# Editing a nanobody against UPF0246 protein FGF04_24360

The site on UPF0246 protein FGF04_24360 posed a mixed chemical problem: aromatic and small nonpolar side chains lay among charges of both signs, spread over helices and a neighbouring strand. A binder had to cover the greasy parts while accommodating the polar ones.

Target sequence: MLVLLPPSEGKAPSGRGAPLKPESLSLPGLAGARQAVLDELVELCAADEEKAREVLGLSEGLRGEIAKNVELRTAGARPAGEIYTGVLYDALDLASLDAVAKRRAARSLLVFSGLWGAVRVTDRIPSYRCSMGVKLPGLGALGAHWRAPMAVVLPDAAGTGLVLDLRSSAYAAAWKPKGEVAERTASVRVLHAPTRKVVSHFNKATKGRIVRSLMESGAEPSGPAELAEALRDLGYVVETAGVAGAGKVRMLDVLVDEVH

Starting nanobody: QVQLQESGGGLVQPGGSLRLSCIASGRISSDFSFGWFRQVPGKERTFVSGISWGSGSTYYVNSVKGRFTISRDRAKNTVYLQMNSLKPEDTAVYYCAAFDTKRLLLYWGQGTQVTVSS

This is the structural model for those sequences.
């Protein structure tokens, strides 16, 4: 099973240990594309802070994020699972998993990044600020920059099992499953049952909780139908949405109910 | 079962401050997420701020960052929203929400009116 996760916008501080070792990152086929983004991001942020802020889409209160990017080559790296924060990662709570579930998370979870493309939760990275939605002056739109390298690397990383796609649309643009891989791919939509609408904060919390439940239980669904069954066995209310078909990703609706 | 009681709403001038409180009764676990939502008449409820009951991690929409502070007191089963530098666009009914992430159950308070006008 491969689980595709969005990054958080905010990130924990860099570690105190050794700097990034680019050759140690998972998915070595991404190394050239990573270097290109790293070089331009560091140069942009070092040369002109205000231009960097505008290019990165940062408010004035986030100027300190530009300094993090300047220091990317020297800042202490730490496990990616400790860097990403926010609602999804708080509900996932990787640090409190037992040893068996931690090993399952290490081999199953893949976090998408505007800077790194994709990383495992055990990959050691510094703190950074660069959304996939950014357009860099030299490289252009990062979604487009990542598309070709991801198309080469991600089908092999997907293996033969389920792909669970929990990415936001900005990160989905970097790679879209096709053919037989798409048929093994499930996407999740979390709906408030009374309104049948997404509530953003609870959507992210629920996605993090689903991933945690799968890591703790050791469920290994082979495709979207088996995932829906596994989630129902775990106590989730799941509806299948859309049409099953050749080359199509399956949408699963997970329902949040309320008590009056 | 969880029940929520909000208090602290009222009328305030632009630039003023209010502190909302939400007292939870019933069984609360570290798997709960609490939040404040707000609703303007004729519009949907929108998220304002959230806090994880266990970790104390906090979350804010961009329009309130730096002005609003969410906190919790686990001994009193209470969630707070400190609202500073209030603006007329902050005028709404504010709802406390508790979310049991394990059961996917959402609990709402009754709401408290906040009005920012001169």
């Amino acid at each position: 099973m491969l689980v595709l996760l969005p990054p958080s916008e905010g990130k924990a501080p860099s570690g105190r240990g050794a700097p990034l070792k680019p050759e140690s990152l998972s998915l070595p086929g991404l190394a050239g594309a990573r270097q290109a983004v790293l070089d331009e991001l560091v140069e942009l942020c070092a040369a002109d802070e205000e231009k960097a802020r505008e290019v990165l889409g940062l408010s004035e209160g986030l100027r300190g994020e530009i300094a993090k990017n300047v220091e990317l080559r020297t800042a202490g790296a730490r496990p990616a699972g400790e860097i990403y924060t926010g609602v999804l990662y708080d509900a996932l709570d990787l640090a409190s998993l037992d040893a068996v579930a931690k090993r399952r998370a290490a081999r199953s979870l893949l976090v998408f990044s505007g800077l790194w493309g994709a990383v495992r939760v055990t990959d050691r990275i510094p703190s950074y600020r660069c959304s996939m939605g950014v357009k860099l002056p030299g490289l252009g739109a990062l979604g487009a920059h990542w598309r070709a390298p991801m198309a080469v690397v991600l089908p092999d990383a997907a293996g033969t099992g389920l792909v669970l796609d929990l990415r936001s649309s900005a990160y989905a643009a970097a790679w879209k499953p096709k053919g037989e891989v798409a048929e093994r791919t499930a996407s999740v939509r979390v709906l408030h049952a009374p309104t049948r609408k997404v509530v953003s904060h609870f959507n992210k919390a629920t996605k993090g909780r689903i991933v945690r439940s799968l890591m703790e239980s050791g469920a290994e669904p082979s495709g979207p139908a088996e995932l829906a069954e596994a989630l129902r066995d775990l106590g989730y209310v799941v509806e299948t949405a859309g049409v099953a078909g050749a080359g199509k990703v399956r949408m699963l609706d997970v329902l949040v109910d309320e008590v009056h | 079962q969880v029940q929520l009681q909000e208090s602290g709403g009222g009328l305030v001038q632009p630039g003023g401050s209010l502190r909302l409180s939400c007292i939870a009764s019933g069984r609360i676990s570290s798997d709960f997420s609490f939040g404040w939502f707000r609703q303007v008449p004729g519009k949907e409820r929108t998220f304002v701020s959230g806090i994880s009951w266990g970790s104390g991690s906090t979350y804010y929409v961009n329009s309130v960052k730096g002005r609003f502070t969410i906190s919790r007191d686990r001994a009193k089963n209470t969630v707070y929203l400190q609202m500073n530098s209030l603006k007329p666009e902050d005028t709404a009914v504010y709802y406390c929400a508790a979310f049991d992430t394990k059961r996917l159950l959402l609990y709402w308070g009754q709401g408290t009116q906040v009005t920012v006008s001169s």

All structures and effects of edits were computed predictions, not measurements. Residues were numbered sequentially along each chain, without an antibody scheme. Each trial edited the incumbent, meaning the best nanobody so far.

Trial 1. Y59->L + L104->I + L105->I changed a CDR2 tyrosine touching target G86, V87, D90 and H201, and two CDR3 leucines along the target's V256–V259 strand. The edits reduced predicted affinity. No reliable pose emerged, leaving the cause unclear.

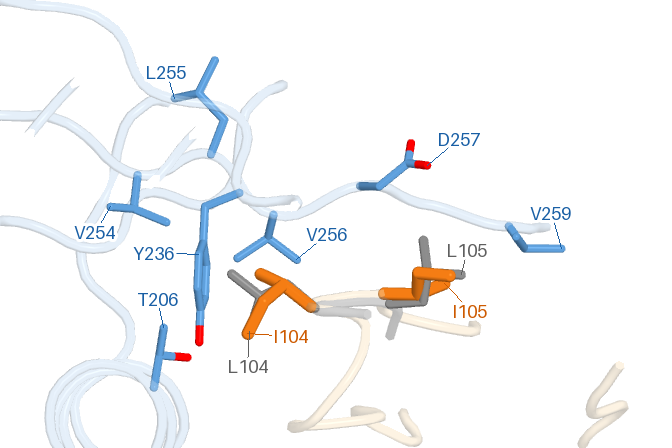
L104->I and L105->I are shown by target T206, Y236 and V256, with old side chains gray, new ones orange and target residues blue. Dashes in these pictures mark polar contacts in a single prediction; the text follows the consensus of the predictions, so the two can differ.

Trial 2. S52->M + L105->R replaced a serine hydrogen-bonded to target D90 and a leucine against target D257 and V259. This variant was the stronger predicted binder and became the incumbent. M52 lay against target D90 and A91, while R105 kept the V259 contact. Methionine's added packing may have helped, as may a positive charge near the acidic strand.

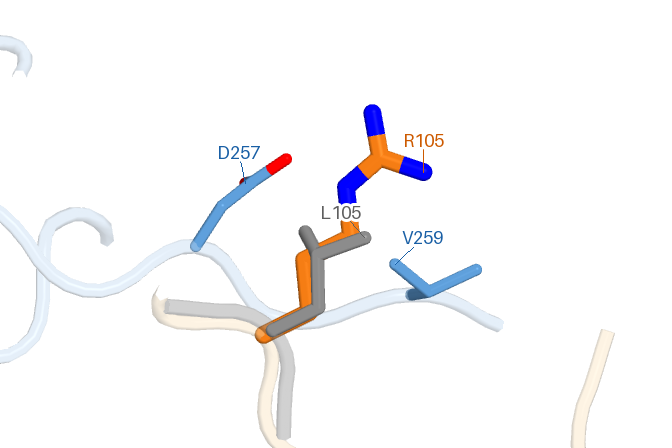
L105->R is shown beside target D257 and V259.

Trial 3. Y59->W + L106->D + Y107->E altered the tyrosine on target H201, a leucine on target F202 and a tyrosine on target V259. The sequence was predicted to bind far more loosely. It could not be placed confidently; two new carboxylates plausibly suited neither these nonpolar partners nor the acidic strand.

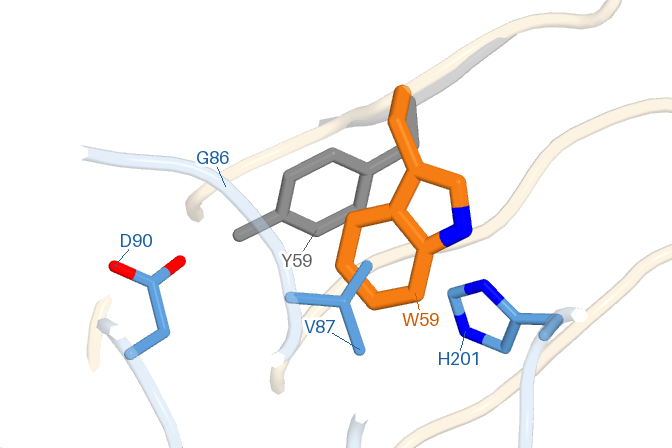
Y59->W is laid onto the earlier pose, near target V87, D90 and H201.

Trial 4. F34->W + L106->G changed a residue grazing target H201 and the leucine whose backbone paired with target D257 and V259. The edits left the modelled binder much less sticky. No dependable pose remained. Glycine may have loosened the pairing and uncovered target F202, or tryptophan may have crowded the nanobody's core.

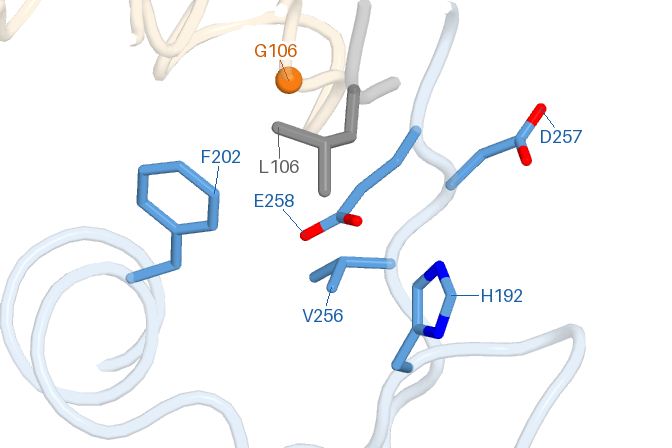
L106->G is shown with target F202, V256 and D257.

Trial 5. S57->D + Y107->V replaced a serine hydrogen-bonded to target D90 and the ring resting on target V259. The pair lowered predicted affinity. D57 put a negative charge beside D90, and V107 hardly reached V259, suggesting repulsion, lost packing or both.

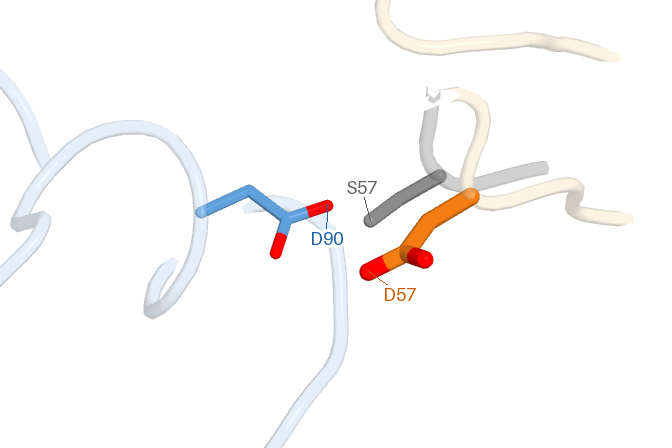
S57->D is shown beside target D90.

Trial 6. G50->N + Y59->T + Y107->I changed a glycine skimming target H201 and the tyrosines on target H201 and V259. The variant was the weaker predicted binder. N50 and T59 only brushed target V87, as I107 did V259, so the smaller side chains probably failed to replace the rings' packing.

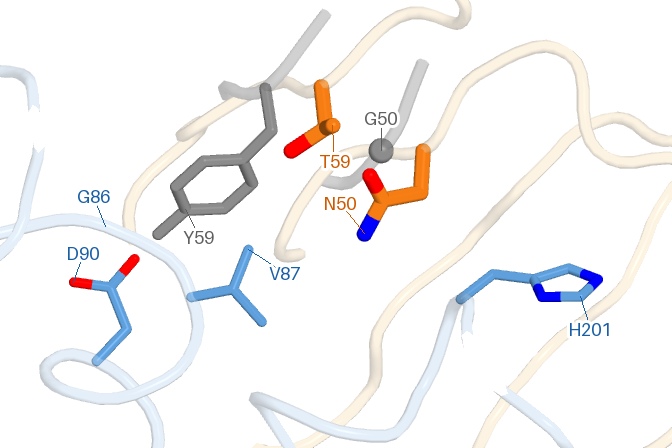
Y59->T and G50->N are shown near target V87, D90 and H201.

Trial 7. S57->H + L106->V altered the serine bonded to target D90 and the leucine on target F202. Predicted binding was about as tight as before, and the incumbent stayed. H57 still hydrogen-bonded to D90, while V106 kept the backbone pairing and touched target F202, V256 and E258. Both apparently preserved the chemistry that mattered.

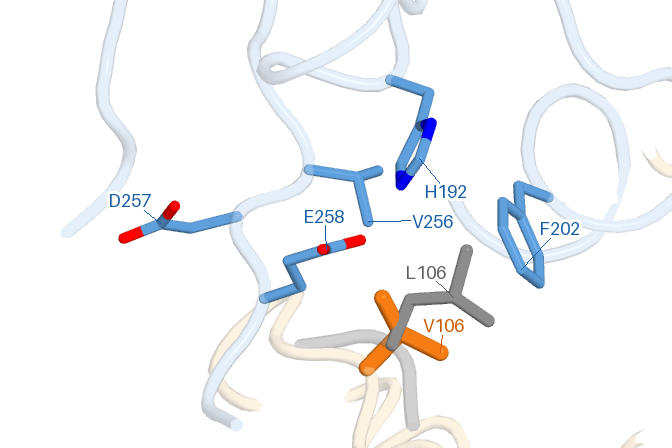
L106->V is shown with target F202, V256 and E258.

Trial 8. F34->Y + Y59->R + L106->K changed two aromatics near target H201 and the leucine on target F202. The binder became far less sticky in the prediction. Its placement was uncertain, though pressing a charged lysine against F202 could have been costly.

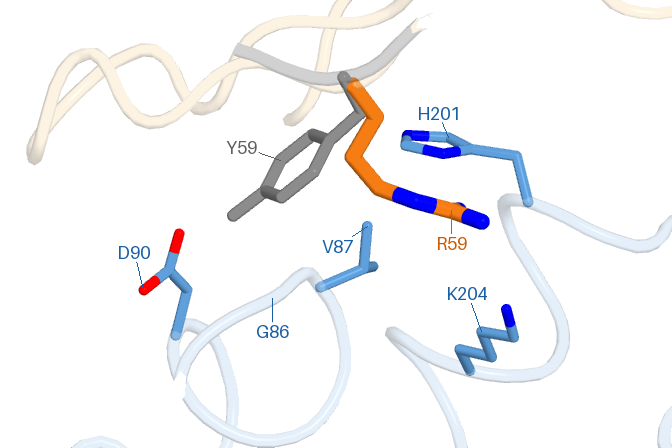
Y59->R is laid onto the earlier pose, near target D90, H201 and K204.

Trial 9. F99->L + K102->R replaced a ring on target F202 and V256 and a lysine against target R209. The edits enhanced predicted affinity and were carried forward. L99 kept only F202, which binder S33 now also touched, and R102 sat near the like-charged R209. These contacts did not readily explain the gain.

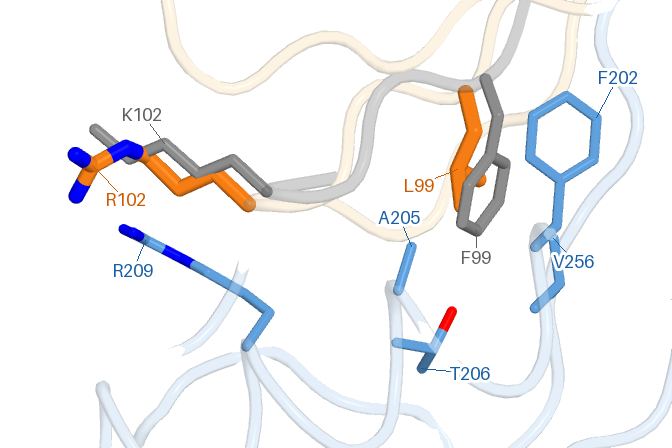
F99->L and K102->R are shown with target F202, R209 and V256.

Trial 10. S33->D + Y59->W + L104->F changed two neighbours of target H201 and a leucine nestled among target T206, Y236 and V256. The variant was a much weaker predicted binder. D33 formed a salt bridge to target R209 while binder D31 lost its own, W59 bonded to the H201 backbone, and F104 kept leucine's partners. Competition for R209 or the larger rings may have been responsible.

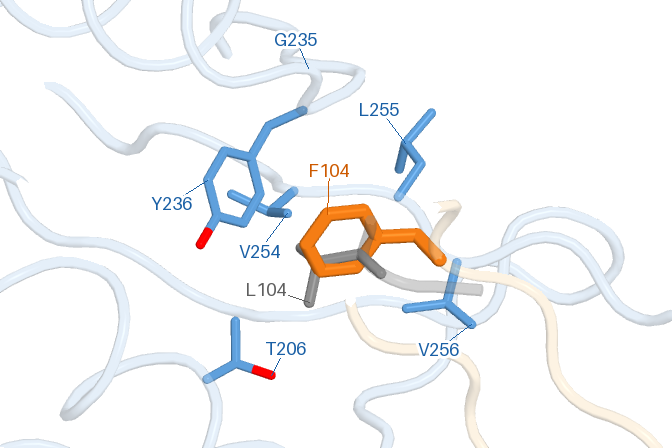
L104->F is shown among target T206, Y236 and V256.

Trial 11. L99->I + R102->E altered the leucine on target F202 and the arginine near target R209. The sequence was expected to bind far more loosely. I99 touched target F202 and V256, but E102 scarcely reached R209, so charge reversal bought no salt bridge. Isoleucine's branching or the new acid may have shifted CDR3.

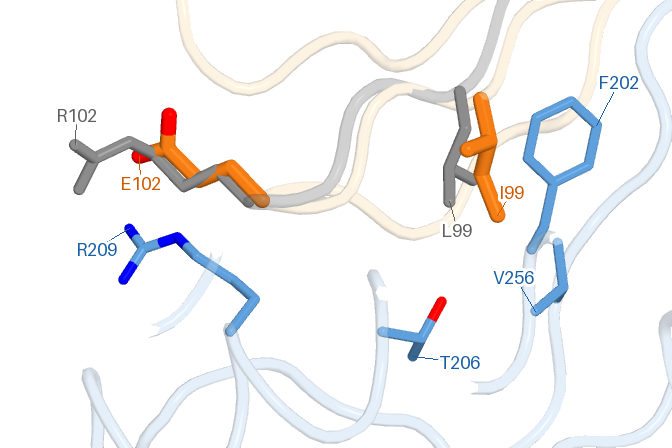
L99->I and R102->E are shown with target F202, R209 and V256.

Trial 12. G50->T + Y59->N + L106->Y changed two residues by target H201 and the leucine on target F202. The edits made the modelled binder much less sticky. No trustworthy pose resulted; crowding at binder position 50 or 106, or loss of the Y59 ring, might have contributed.

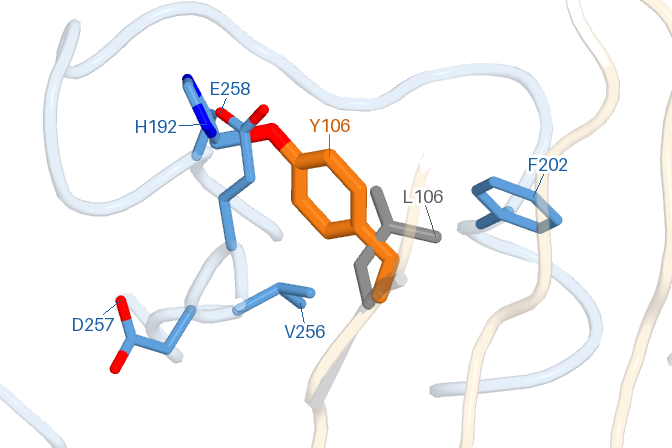
L106->Y is shown near target H192, F202 and E258.

Trial 13. Y59->W + T101->I + R105->T replaced residues touching target H201, R209 and V259, respectively. The combination reduced predicted affinity. I101 added target A91 and A205, and T105 kept V259. W59 bonded to the H201 backbone but gave up tyrosine's packing on that residue, which may have outweighed the additions.

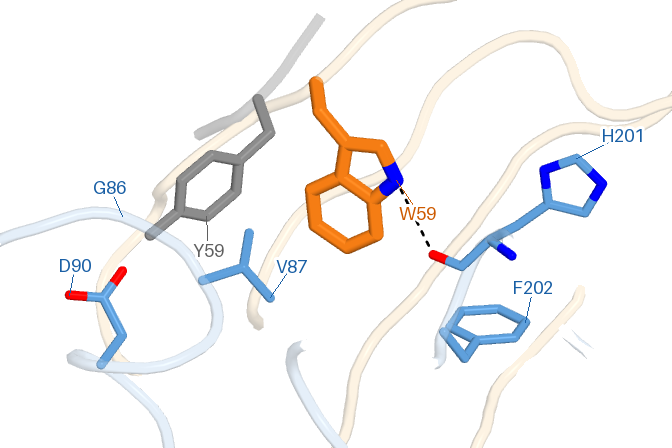
Y59->W is shown with target V87, D90 and H201.

Trial 14. S33->E + S55->G + T101->L changed serines hydrogen-bonded to target H201 and D90, respectively, and a threonine against target R209. This variant was the stronger predicted binder and became the incumbent. L101 covered target A205 and R209, and E33 lay on target F202. D90 lost its bonds to binder positions 55 and 59 but gained one from the binder's G56 backbone. Wider nonpolar contact or a more flexible CDR2 turn may have paid for the lost bonds.

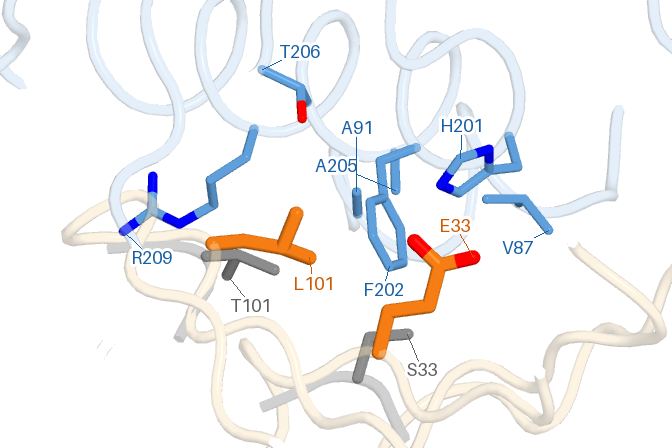
T101->L and S33->E are shown with target H201, F202, A205 and R209.

Trial 15. L104->F + Y107->R altered the leucine among target T206, Y236 and V256 and the tyrosine on target V259. Computed binding was far looser. Both new residues kept the old partners, and binder R102 lost its packing on target R209. The contacts explained little, though phenylalanine may have fitted less snugly.

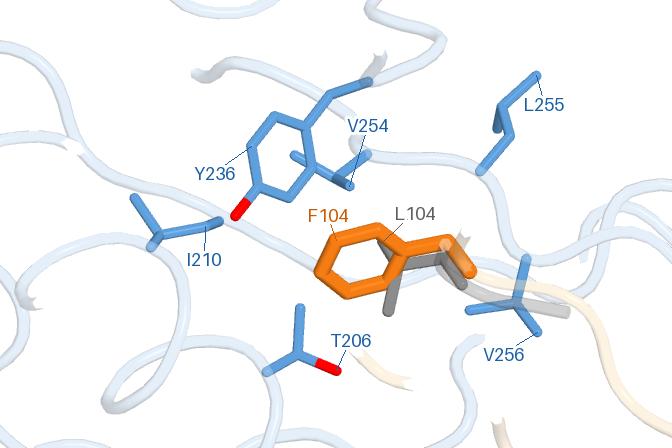
L104->F is shown near target T206, I210, Y236 and V256.

Trial 16. G55->N + L101->Q replaced the glycine grazing target D90 and the leucine on target A205 and R209. The edits rendered the modelled binder less sticky. N55 found no steady partner and Q101 only skimmed target A91, A205 and R209, consistent with that patch preferring a nonpolar side chain.

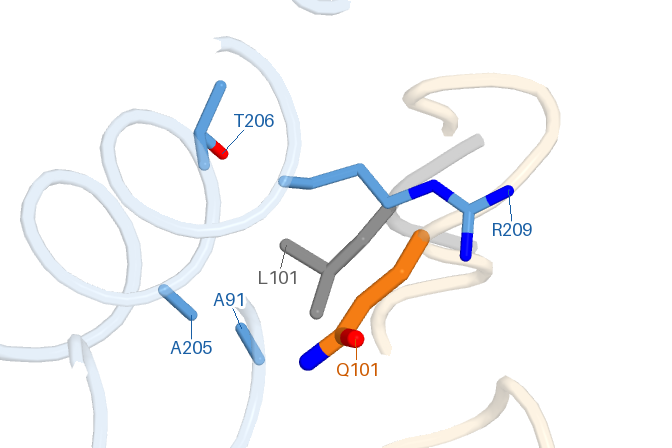
L101->Q is shown with target A91, A205 and R209.

The best design came from trial 14 and was predicted to bind far better than the start. It carried S33->E + S52->M + S55->G + F99->L + T101->L + K102->R + L105->R.

Final sequence: QVQLQESGGGLVQPGGSLRLSCIASGRISSDFEFGWFRQVPGKERTFVSGIMWGGGSTYYVNSVKGRFTISRDRAKNTVYLQMNSLKPEDTAVYYCAALDLRRLRLYWGQGTQVTVSS

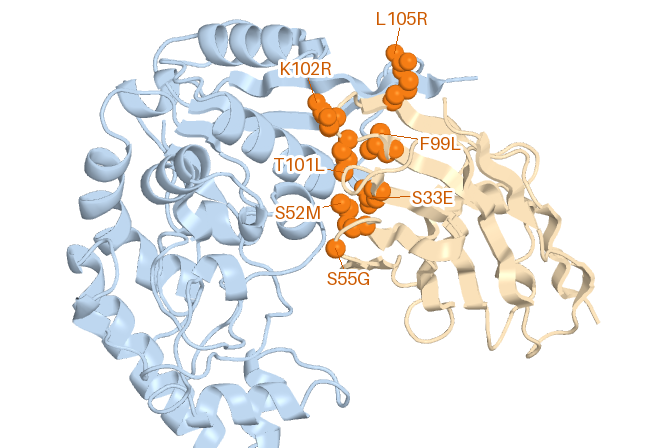
The final complex is shown with the target pale blue, the binder pale orange and side chains that differ from the start as orange spheres.

Because edits always came in groups, preferences at single positions remained inferences. The predictions favored a CDR3 that paired its backbone with target D257 and V259 and offered medium-sized aliphatic side chains: L104 among target T206, Y236 and V256, leucine or valine at 106 and L99 on target F202, and L101 on target A205. Binder Y59 and Y107 supplied rings against target H201 and V259. Around target D90, the favored binder used M52 for packing and uncharged hydrogen-bond donors at 56 and 57. It also kept F37 and F47 on target H201, and salt bridges from D31 and E44 to target R209 and K197.

The predictions disfavored combinations that replaced binder Y59 or Y107, put a charge, glycine or tyrosine at 106, enlarged 104 to phenylalanine, or set an acid beside target D90. Adding an acid at 102, near target R209, was also part of a large predicted loss, so opposite charge alone was a poor guide.